# Mutating a minibinder against an FF domain-containing protein

The starting design is a 71-residue minibinder that rests two helices against a largely helical patch of its target, an FF domain-containing protein from Protostomia.

Target sequence: MFHSLLNETEITLTSTWKEVKKQIREDQRFNKYSSSDRKREKEFTEYMHEKFVNAKADFRELLRETKVITYKTKKVVEENEGHLDDIEKVLENDKRFLTLDCVPEERRKILISHIDELDQKGIPPPPTATAPSHRGLK

Starting design: MEEEEEELSALEYILLRYLEELEQLMIEAERSGADDATVRRIFLYYIAYRRIYRRVRNASYFAASDEDDDQ

Predicted starting complex, target first:
């Protein structure tokens, strides 16, 4: 309903309620949802929160796909001051990185957290292509 | 060269394969106990060749971009 209207609207992580309301106030679904602007703005705020959560999840998926970020990366970053910046150079052309340009400090914290997580896990397991499909000897 | 437009020149294809080999080399070096300086060096080669790949890729569909007409 109102979420459906928002989904059809061009909304970015930096969109404000004022901007979005101006785009959609002529749509019949705008008034059909609620006559209360407070309820519309609350739903918009919740929509934006969900959008932000999803953008961060997409960025974490990008980090998982980036094979040059490994369990040893934390040590390399500690020993080489520019290494973290160089990792961002690898990431900077991906839409999932660019979507978080509005929160660069949060984006960098997510990257550091991913590096810390890999360090704690240690040497990654072998690819699942060698999966234990040899049932008889388990 | 179809609608997918994943047509890569021979140079683009070779560079992409080399980038994949550098990723694998880094993984293997780490598993064999390479020190952080060695890992850093492999990573720097990866960035350098990734930059080359991107420049070659941009030249391939130069006409399709038109994106610096408003930038």
């Amino acid at each position: 309903m109102f979420h459906s209207l928002l989904n059809e609207t061009e909304i970015t992580l930096t969109s404000t309620w004022k901007e979005v309301k101006k785009q959609i106030r002529e749509d019949q679904r705008f008034n059909k949802y609620s006559s209360s602007d407070r309820k519309r703005e609350k739903e918009f705020t919740e929509y934006m929160h969900e959008k932000f959560v999803n953008a961060k999840a997409d960025f974490r998926e990008l980090l998982r796909e980036t094979k040059v970020i490994t369990y040893k990366t934390k040590k390399v970053v500690e020993e080489n001051e520019g290494h973290l910046d160089d990792i961002e150079k690898v990431l900077e052309n991906d839409k999932r990185f660019l979507t978080l340009d509005c929160v660069p400090e949060e984006r960098r914290k997510i990257l550091i957290s991913h590096i810390d997580e890999l360090d704690q896990k240690g040497i990654p397991p072998p690819p699942t292509a060698t999966a234990p499909s040899h049932r008889g000897l388990k | 060269m179809e609608e997918e437009e994943e047509e890569l020149s021979a140079l683009e294809y070779i560079l992409l394969r080399y980038l994949e080999e550098l990723e694998q080399l880094m993984i293997e070096a780490e598993r064999s106990g390479a020190d952080d300086a060695t890992v850093r060096r492999i990573f720097l080669y990866y960035i350098a060749y990734r930059r080359i790949y991107r420049r070659v890729r941009n030249a391939s569909y130069f006409a399709a971009s038109d994106e610096d007409d408003d930038q």

From binder helix 1, E23 and M26 meet the target loop at K67 and V68, and E30 hydrogen-bonds to target T70. From helix 2, R40 forms a salt bridge with target D86, F43 lies among target V68, H83, D86, I87 and V90, and R50 and R54 reach target V90 and N93.

All structures and outcomes here are computed predictions, not measurements. Each step mutates the reference, the best binder so far, and its mutations carry forward only if the variant becomes the new reference.

## 1. Positions 31, 43 and 47

The mutations are R to M at position 31, F to Q at position 43 and I to Q at position 47. R31 grazes the target, F43 covers its central patch, and I47 contacts its D86 and V90.

The predicted verdict is a greatly impaired binder, with no reliable pose. Polar amides probably cover the nonpolar surface around target V90 poorly, although no mutation is isolated.

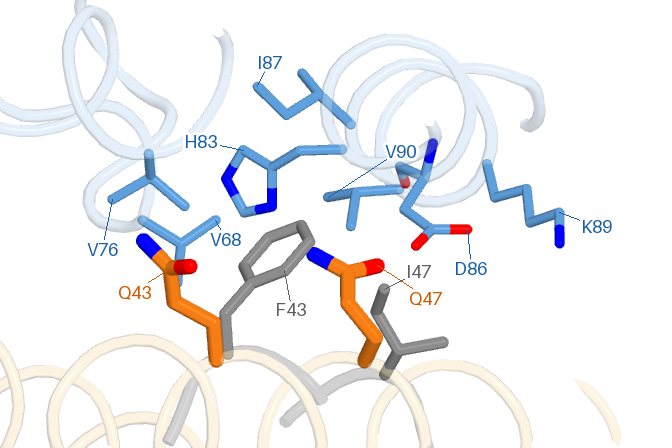
F to Q at position 43 and I to Q at position 47, overlaid on the reference pose, with old side chains gray, new ones orange and target residues, including D86 and V90, blue. Only one of the repeated predictions is pictured each time, with dashes for its possible hydrogen bonds; only those that persist from model to model count as bonds in the text.

## 2. Positions 23, 26 and 54

This step changes E to K at position 23, M to S at position 26 and R to L at position 54. The original residues touch target K67, V68 and N93, respectively.

The combination is predicted to weaken binding sharply, leaving the binder's placement uncertain. Repulsion from target K67, less cover for target V68 and a lost hydrogen bond to target N93 could each contribute.

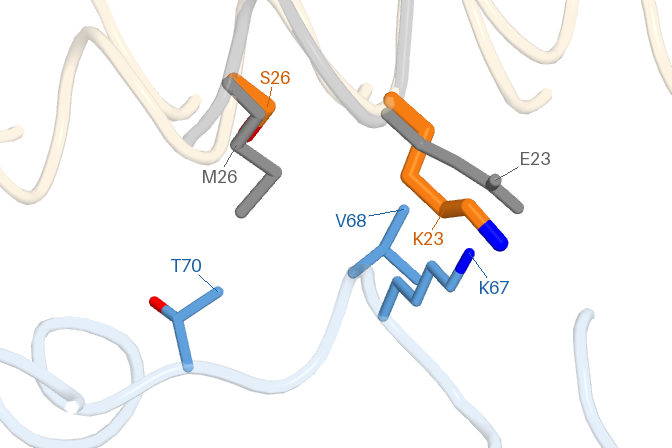
E to K at position 23 and M to S at position 26, overlaid on the reference pose beside target K67, V68 and T70.

## 3. Positions 36 and 43

D to Q at position 36 accompanies F to T at position 43. D36 lies against target K75 and V76, and F43 occupies the central patch.

The variant shows a large loss of predicted affinity and has no dependable pose. Small, polar threonine may replace the ring poorly, but its effect cannot be separated from the glutamine's.

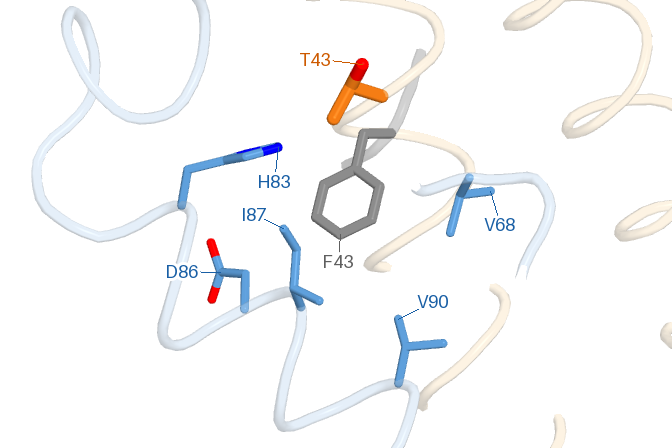
F to T at position 43, overlaid on the reference pose among target V68, H83, I87 and V90.

## 4. Positions 23, 31 and 50

The mutations are E to K at position 23, R to K at position 31 and R to A at position 50. E23 touches target K67, R31 is peripheral, and R50 hydrogen-bonds to the backbone of target V90.

The computed verdict is a severely impaired binder that cannot be placed with confidence. Alanine cannot supply that hydrogen bond, and binder K23 may repel target K67, as suspected in step 2.

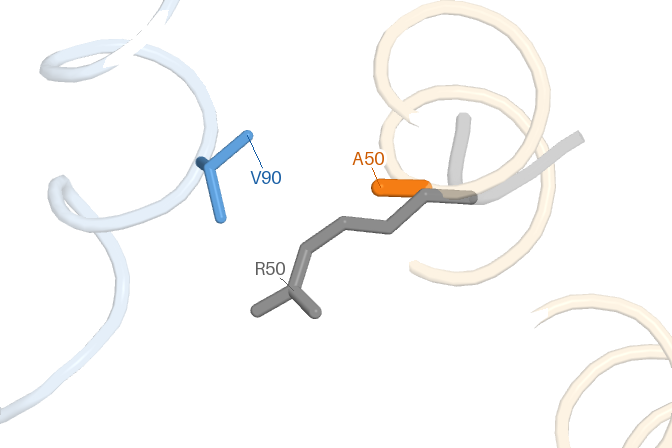
R to A at position 50, overlaid on the reference pose beside target V90.

## 5. Position 43

The only mutation is F to V at position 43, where the ring contacts target V68, H83, D86, I87 and V90.

It is predicted to weaken binding, and no clear pose emerges. In this sequence background, valine apparently cannot make up for the ring's broad contact.

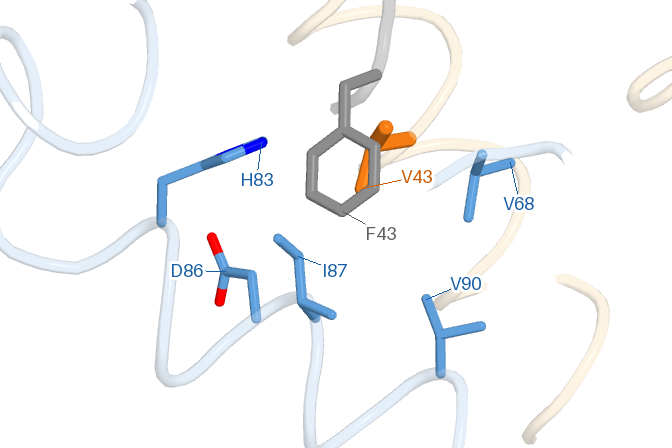
F to V at position 43, with target V68, H83, D86, I87 and V90.

## 6. Positions 26 and 30

This step pairs M to F at position 26 with E to M at position 30. M26 touches target V68, while E30 lies along target T70, Y71 and K72.

Predicted affinity falls, and the pose is uncertain. Methionine cannot reproduce glutamate's hydrogen bond to target T70, and a rigid ring at position 26 may crowd the target loop.

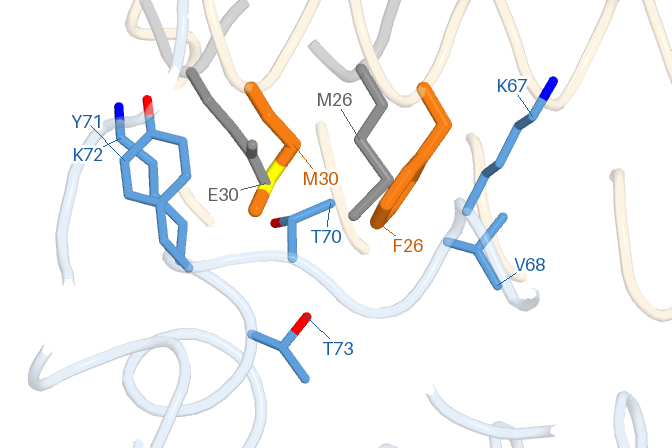
M to F at position 26 and E to M at position 30, near target V68, T70, Y71 and K72.

## 7. Positions 3, 47 and 68

The mutations are E to G at position 3, I to A at position 47 and D to R at position 68. Only I47 has steady contacts, with target D86 and V90.

The predicted verdict is an improved binder, which becomes the reference. A47 only brushes target V90, and that residue loses its contact with binder Y46 and its hydrogen bond from binder R50. These contacts do not explain the gain, and the other two mutations may contribute.

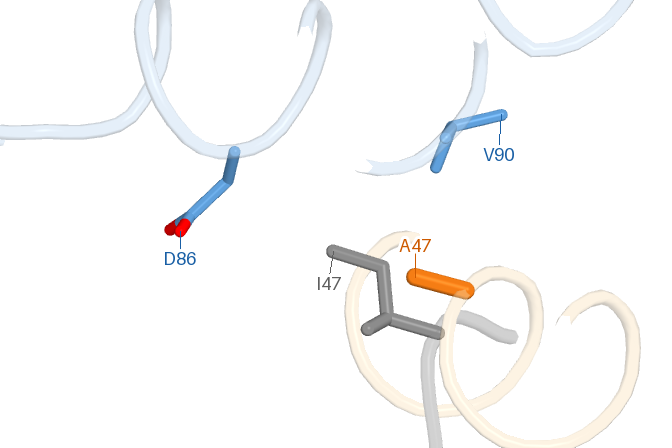
I to A at position 47, beside target D86 and V90.

## 8. Positions 34 and 40

A to P at position 34 accompanies R to K at position 40. A34, in a loop, grazes target K72. R40 hydrogen-bonds to target H83 and pairs with target D86.

The mutations are expected to weaken binding greatly, and no trustworthy pose remains. Lysine keeps the charge but lacks arginine's broad hydrogen-bonding group, while proline may distort the binder loop.

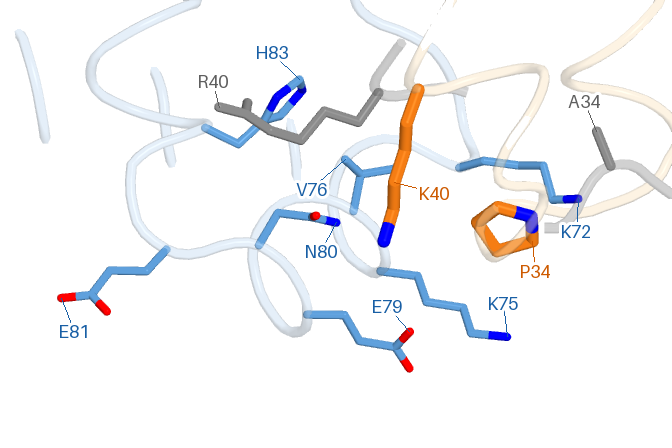
A to P at position 34 and R to K at position 40, overlaid on the reference pose near target K72, V76, N80 and H83.

## 9. Position 50

This step changes R to I at position 50, where the arginine rests against target V90.

Predicted affinity is about level, so the reference stays. I50 makes no steady contact, and binder E30 loses its hydrogen bond to target T70. New interactions may compensate, including a salt bridge from binder D36 to target K72 and a hydrogen bond from binder R40 to target N80.

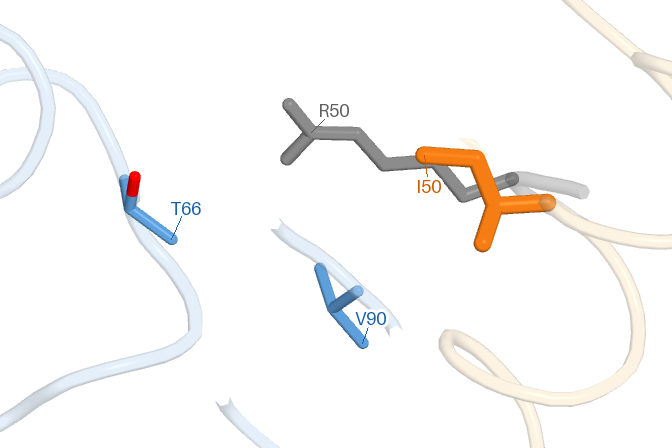
R to I at position 50, with target T66 and V90.

## 10. Positions 30, 43 and 46

The mutations are E to W at position 30, F to W at position 43 and Y to W at position 46. E30 bonds to target T70, F43 covers the central patch, and Y46 touches target V68.

The modelled verdict is a greatly impaired binder with no settled pose. Three bulky indoles probably overfill the interface, and the glutamate's hydrogen bond is given up too.

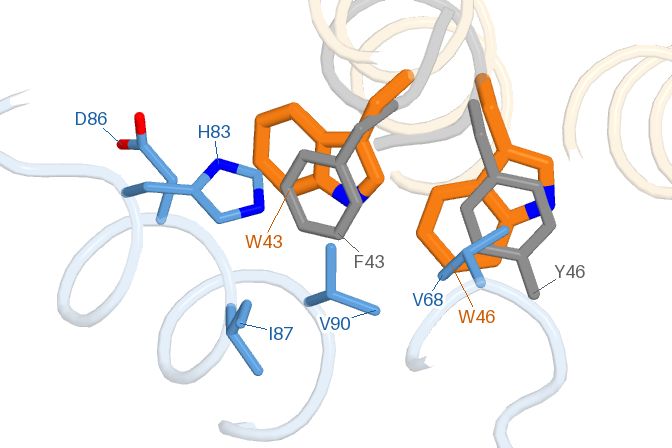
F to W at position 43 and Y to W at position 46, overlaid on the reference pose near target V68, H83 and V90.

## 11. Positions 23, 30 and 43

This step combines E to I at position 23, E to I at position 30 and F to W at position 43. The glutamates contact target K67, T70 and K72, and F43 sits centrally.

The set is predicted to weaken binding. The binder adopts a different pose, with I23 at target V68, I30 at target K89 and W43 at target N93 and D94. This suggests that the new side chains, taken together, fit the original arrangement poorly.

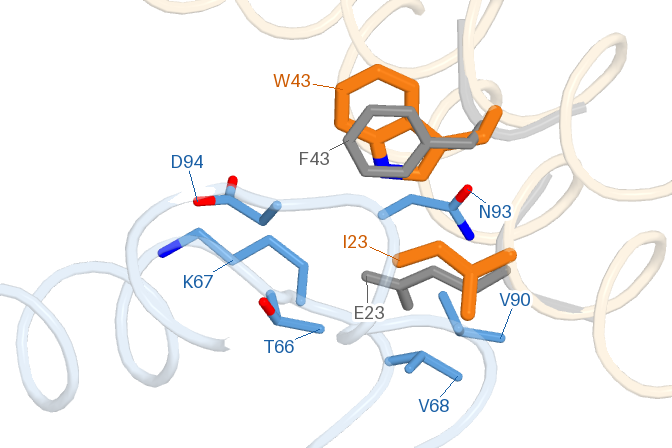
F to W at position 43 and E to I at position 23, with the old binder overlaid on the new pose near target V68, N93 and D94.

## 12. Position 43

F to V at position 43 is now made alongside the mutations kept from step 7. The ring still contacts target V68, H83, D86, I87 and V90.

The variant gains predicted affinity and becomes the reference. The pose shifts, and V43 touches target H83 and D86. Binder Y46 regains target V90, A47 reaches target K89, and D36 hydrogen-bonds to target N80, although R40 loses its bond to target H83.

The same mutation is unfavorable in step 5, so its effect depends on the background. Plausibly, small side chains at both 43 and 47, a helical turn apart, let helix 2 settle in a way that I47 obstructs.

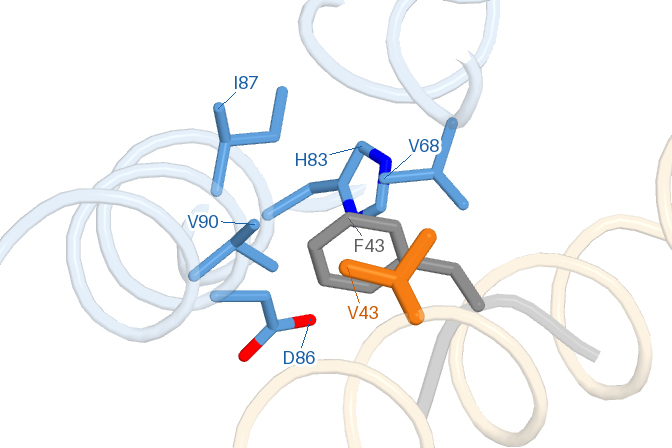
F to V at position 43, among target V68, H83, D86, I87 and V90.

## 13. Positions 26, 40 and 51

The mutations are M to Q at position 26, R to E at position 40 and R to E at position 51. M26 touches target V68 and T70, while R40 and R51 form salt bridges with target D86 and E92, respectively.

The predicted verdict is a severely impaired binder, without a credible pose. Both charge reversals likely turn attraction into repulsion, and glutamine is a more polar partner for target V68.

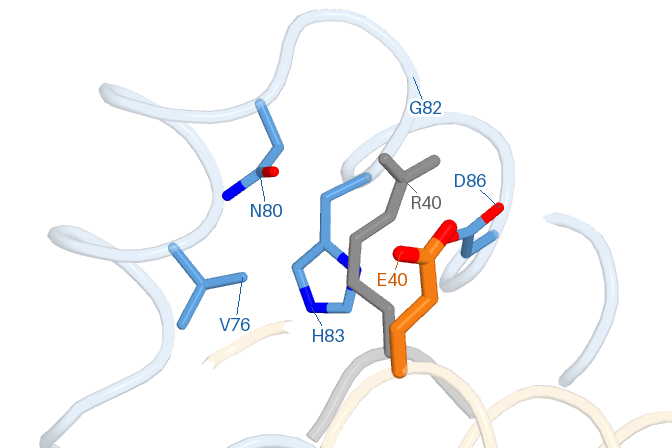
R to E at position 40, overlaid on the reference pose near target N80, H83 and D86.

## 14. Positions 36 and 50

D to S at position 36 accompanies R to I at position 50. D36 pairs with target K75 but lies near the like-charged target E79. R50 touches target V90 and now forms a salt bridge with target D94.

The pair is predicted to weaken binding. S36 hydrogen-bonds to target E79 and N80, I50 only skims target V90 and N93, and both salt bridges disappear. R50 may matter more in the shifted pose than in step 9, though it is not isolated here.

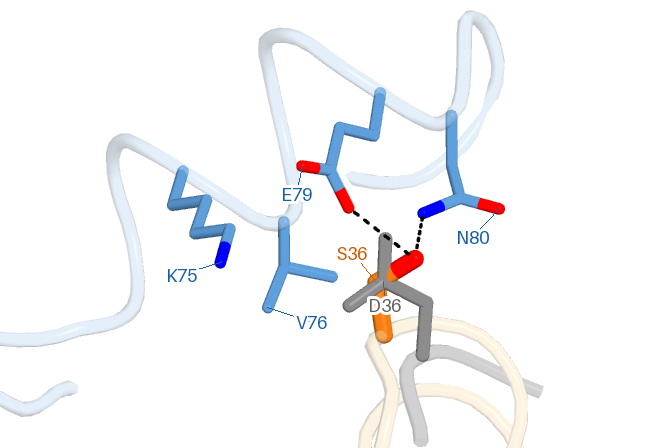
D to S at position 36, with target K75, V76, E79 and N80.

## 15. Positions 26 and 48

This step changes M to L at position 26 and A to E at position 48. M26 contacts target V68 and T70, whereas A48 has no lasting target contact.

Predicted affinity rises, and the variant becomes the reference. L26 keeps the contact with target V68, and E48 finds no steady partner. The contacts offer no clear explanation, though the less flexible leucine may suit that valine, or glutamate may act indirectly.

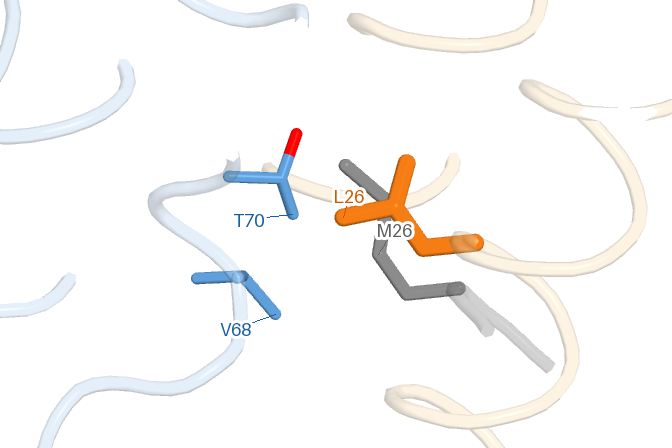
M to L at position 26, beside target V68 and T70.

## 16. Positions 36, 39 and 54

The mutations are D to S at position 36, V to M at position 39 and R to K at position 54. D36 and R54 form salt bridges with target K75 and D94, and V39 touches target V76.

The computed verdict is a roughly equivalent binder, and the reference stands. Both bridges are lost, but S36 hydrogen-bonds to target E79 and N80, and M39 extends to target K72. These changes may offset one another.

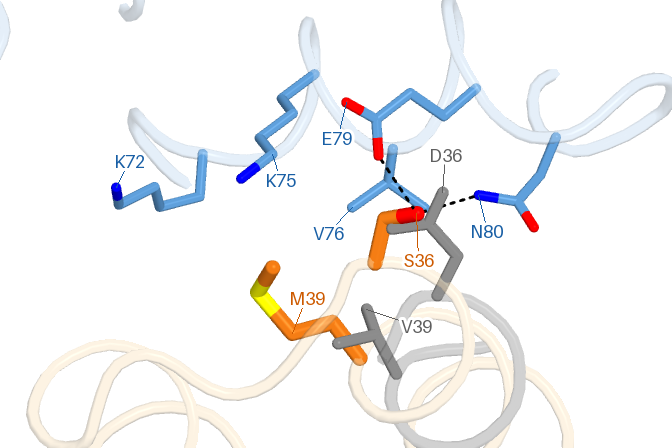
D to S at position 36 and V to M at position 39, near target K72, V76, E79 and N80.

## 17. Position 54

The single mutation is R to Y at position 54. The arginine lies against target N93 and pairs with target D94.

It has little predicted effect on binding and is not kept. Y54 contacts both residues and hydrogen-bonds to target D94, suggesting that a neutral donor can stand in for the charge.

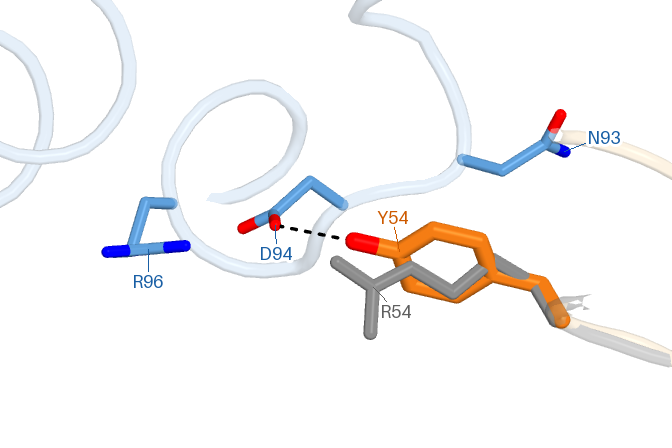
R to Y at position 54, with target N93, D94 and R96.

## 18. Positions 30, 36 and 51

This step combines E to V at position 30, D to S at position 36 and R to K at position 51. E30 bonds to target T70 and K72, D36 to target K75 and N80, and R51 grazes target N93.

The loss of predicted affinity is large, and the pose is unresolved. Because S36 is tolerated in step 16 and R51 is marginal, suspicion falls on valine, whose side chain cannot hydrogen-bond and is less suited to helices.

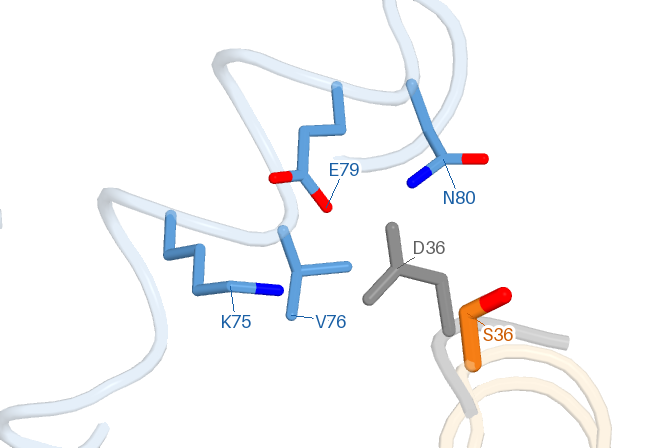
D to S at position 36, overlaid on the reference pose near target K75, E79 and N80.

## 19. Positions 23, 40 and 43

The mutations are E to W at position 23, R to H at position 40 and V to Y at position 43. E23 touches target K67, while R40 and V43 both meet target H83 and D86.

The predicted verdict is a greatly impaired binder with no reliable placement. Histidine is probably too short and too weakly charged to keep the salt bridge to target D86, and the large aromatics may crowd the interface.

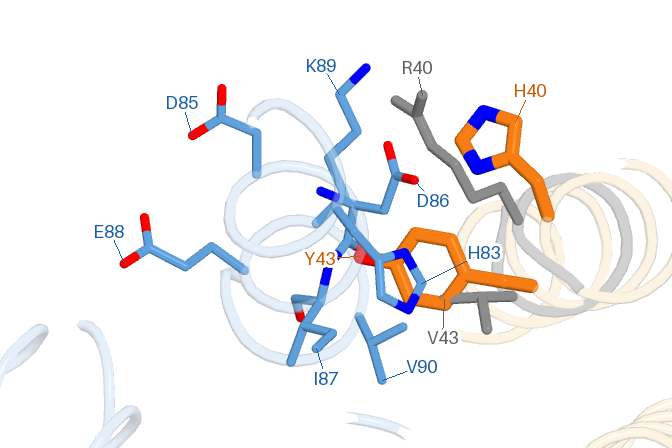
R to H at position 40 and V to Y at position 43, overlaid on the reference pose near target H83, D86 and V90.

## The final design and what the target favors

The best design is the variant from step 15, predicted to bind far better than the start and modelled with a confident interface. It carries G3, A47 and R68 from step 7, V43 from step 12, and L26 and E48 from step 15.

Final design: MEGEEEELSALEYILLRYLEELEQLLIEAERSGADDATVRRIVLYYAEYRRIYRRVRNASYFAASDERDDQ

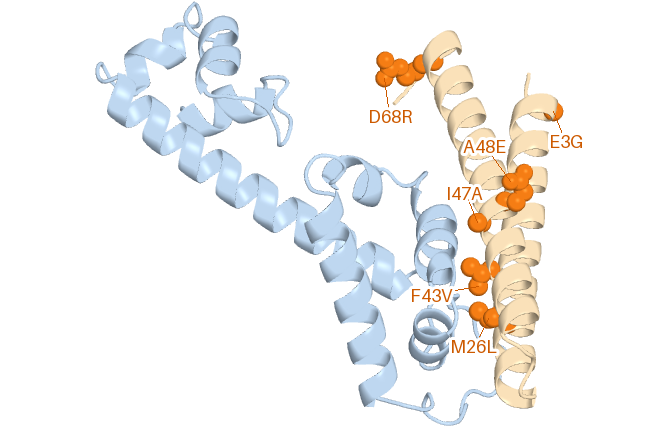
The final complex, with the target pale blue, the binder pale orange and side chains that differ from the start as orange spheres.

On binder helix 1, the predictions favor an aliphatic residue at position 26 against target V68 and glutamate at 30 to hydrogen-bond with target T70. Binder E23 stays beside target K67, while binder L16 and L19 contact target L137.

On helix 2, they favor arginine at 40 paired with target D86, and a compact nonpolar center of V43 and A47, with Y46 covering target V68 and V90. Valine at 43 is favored only in the background that includes A47, and phenylalanine does better in the starting sequence. Polar contacts flank this center, from D36 to target K75 and N80, and from R50 and R54 to target D94. Position 54 also accepts tyrosine.

The predictions disfavor variants with polar residues or larger aromatics at 43, nonpolar residues at 30, lysine at 23, or a replacement for R40. These warnings all come from combined mutations, so the cost of each alone remains an inference.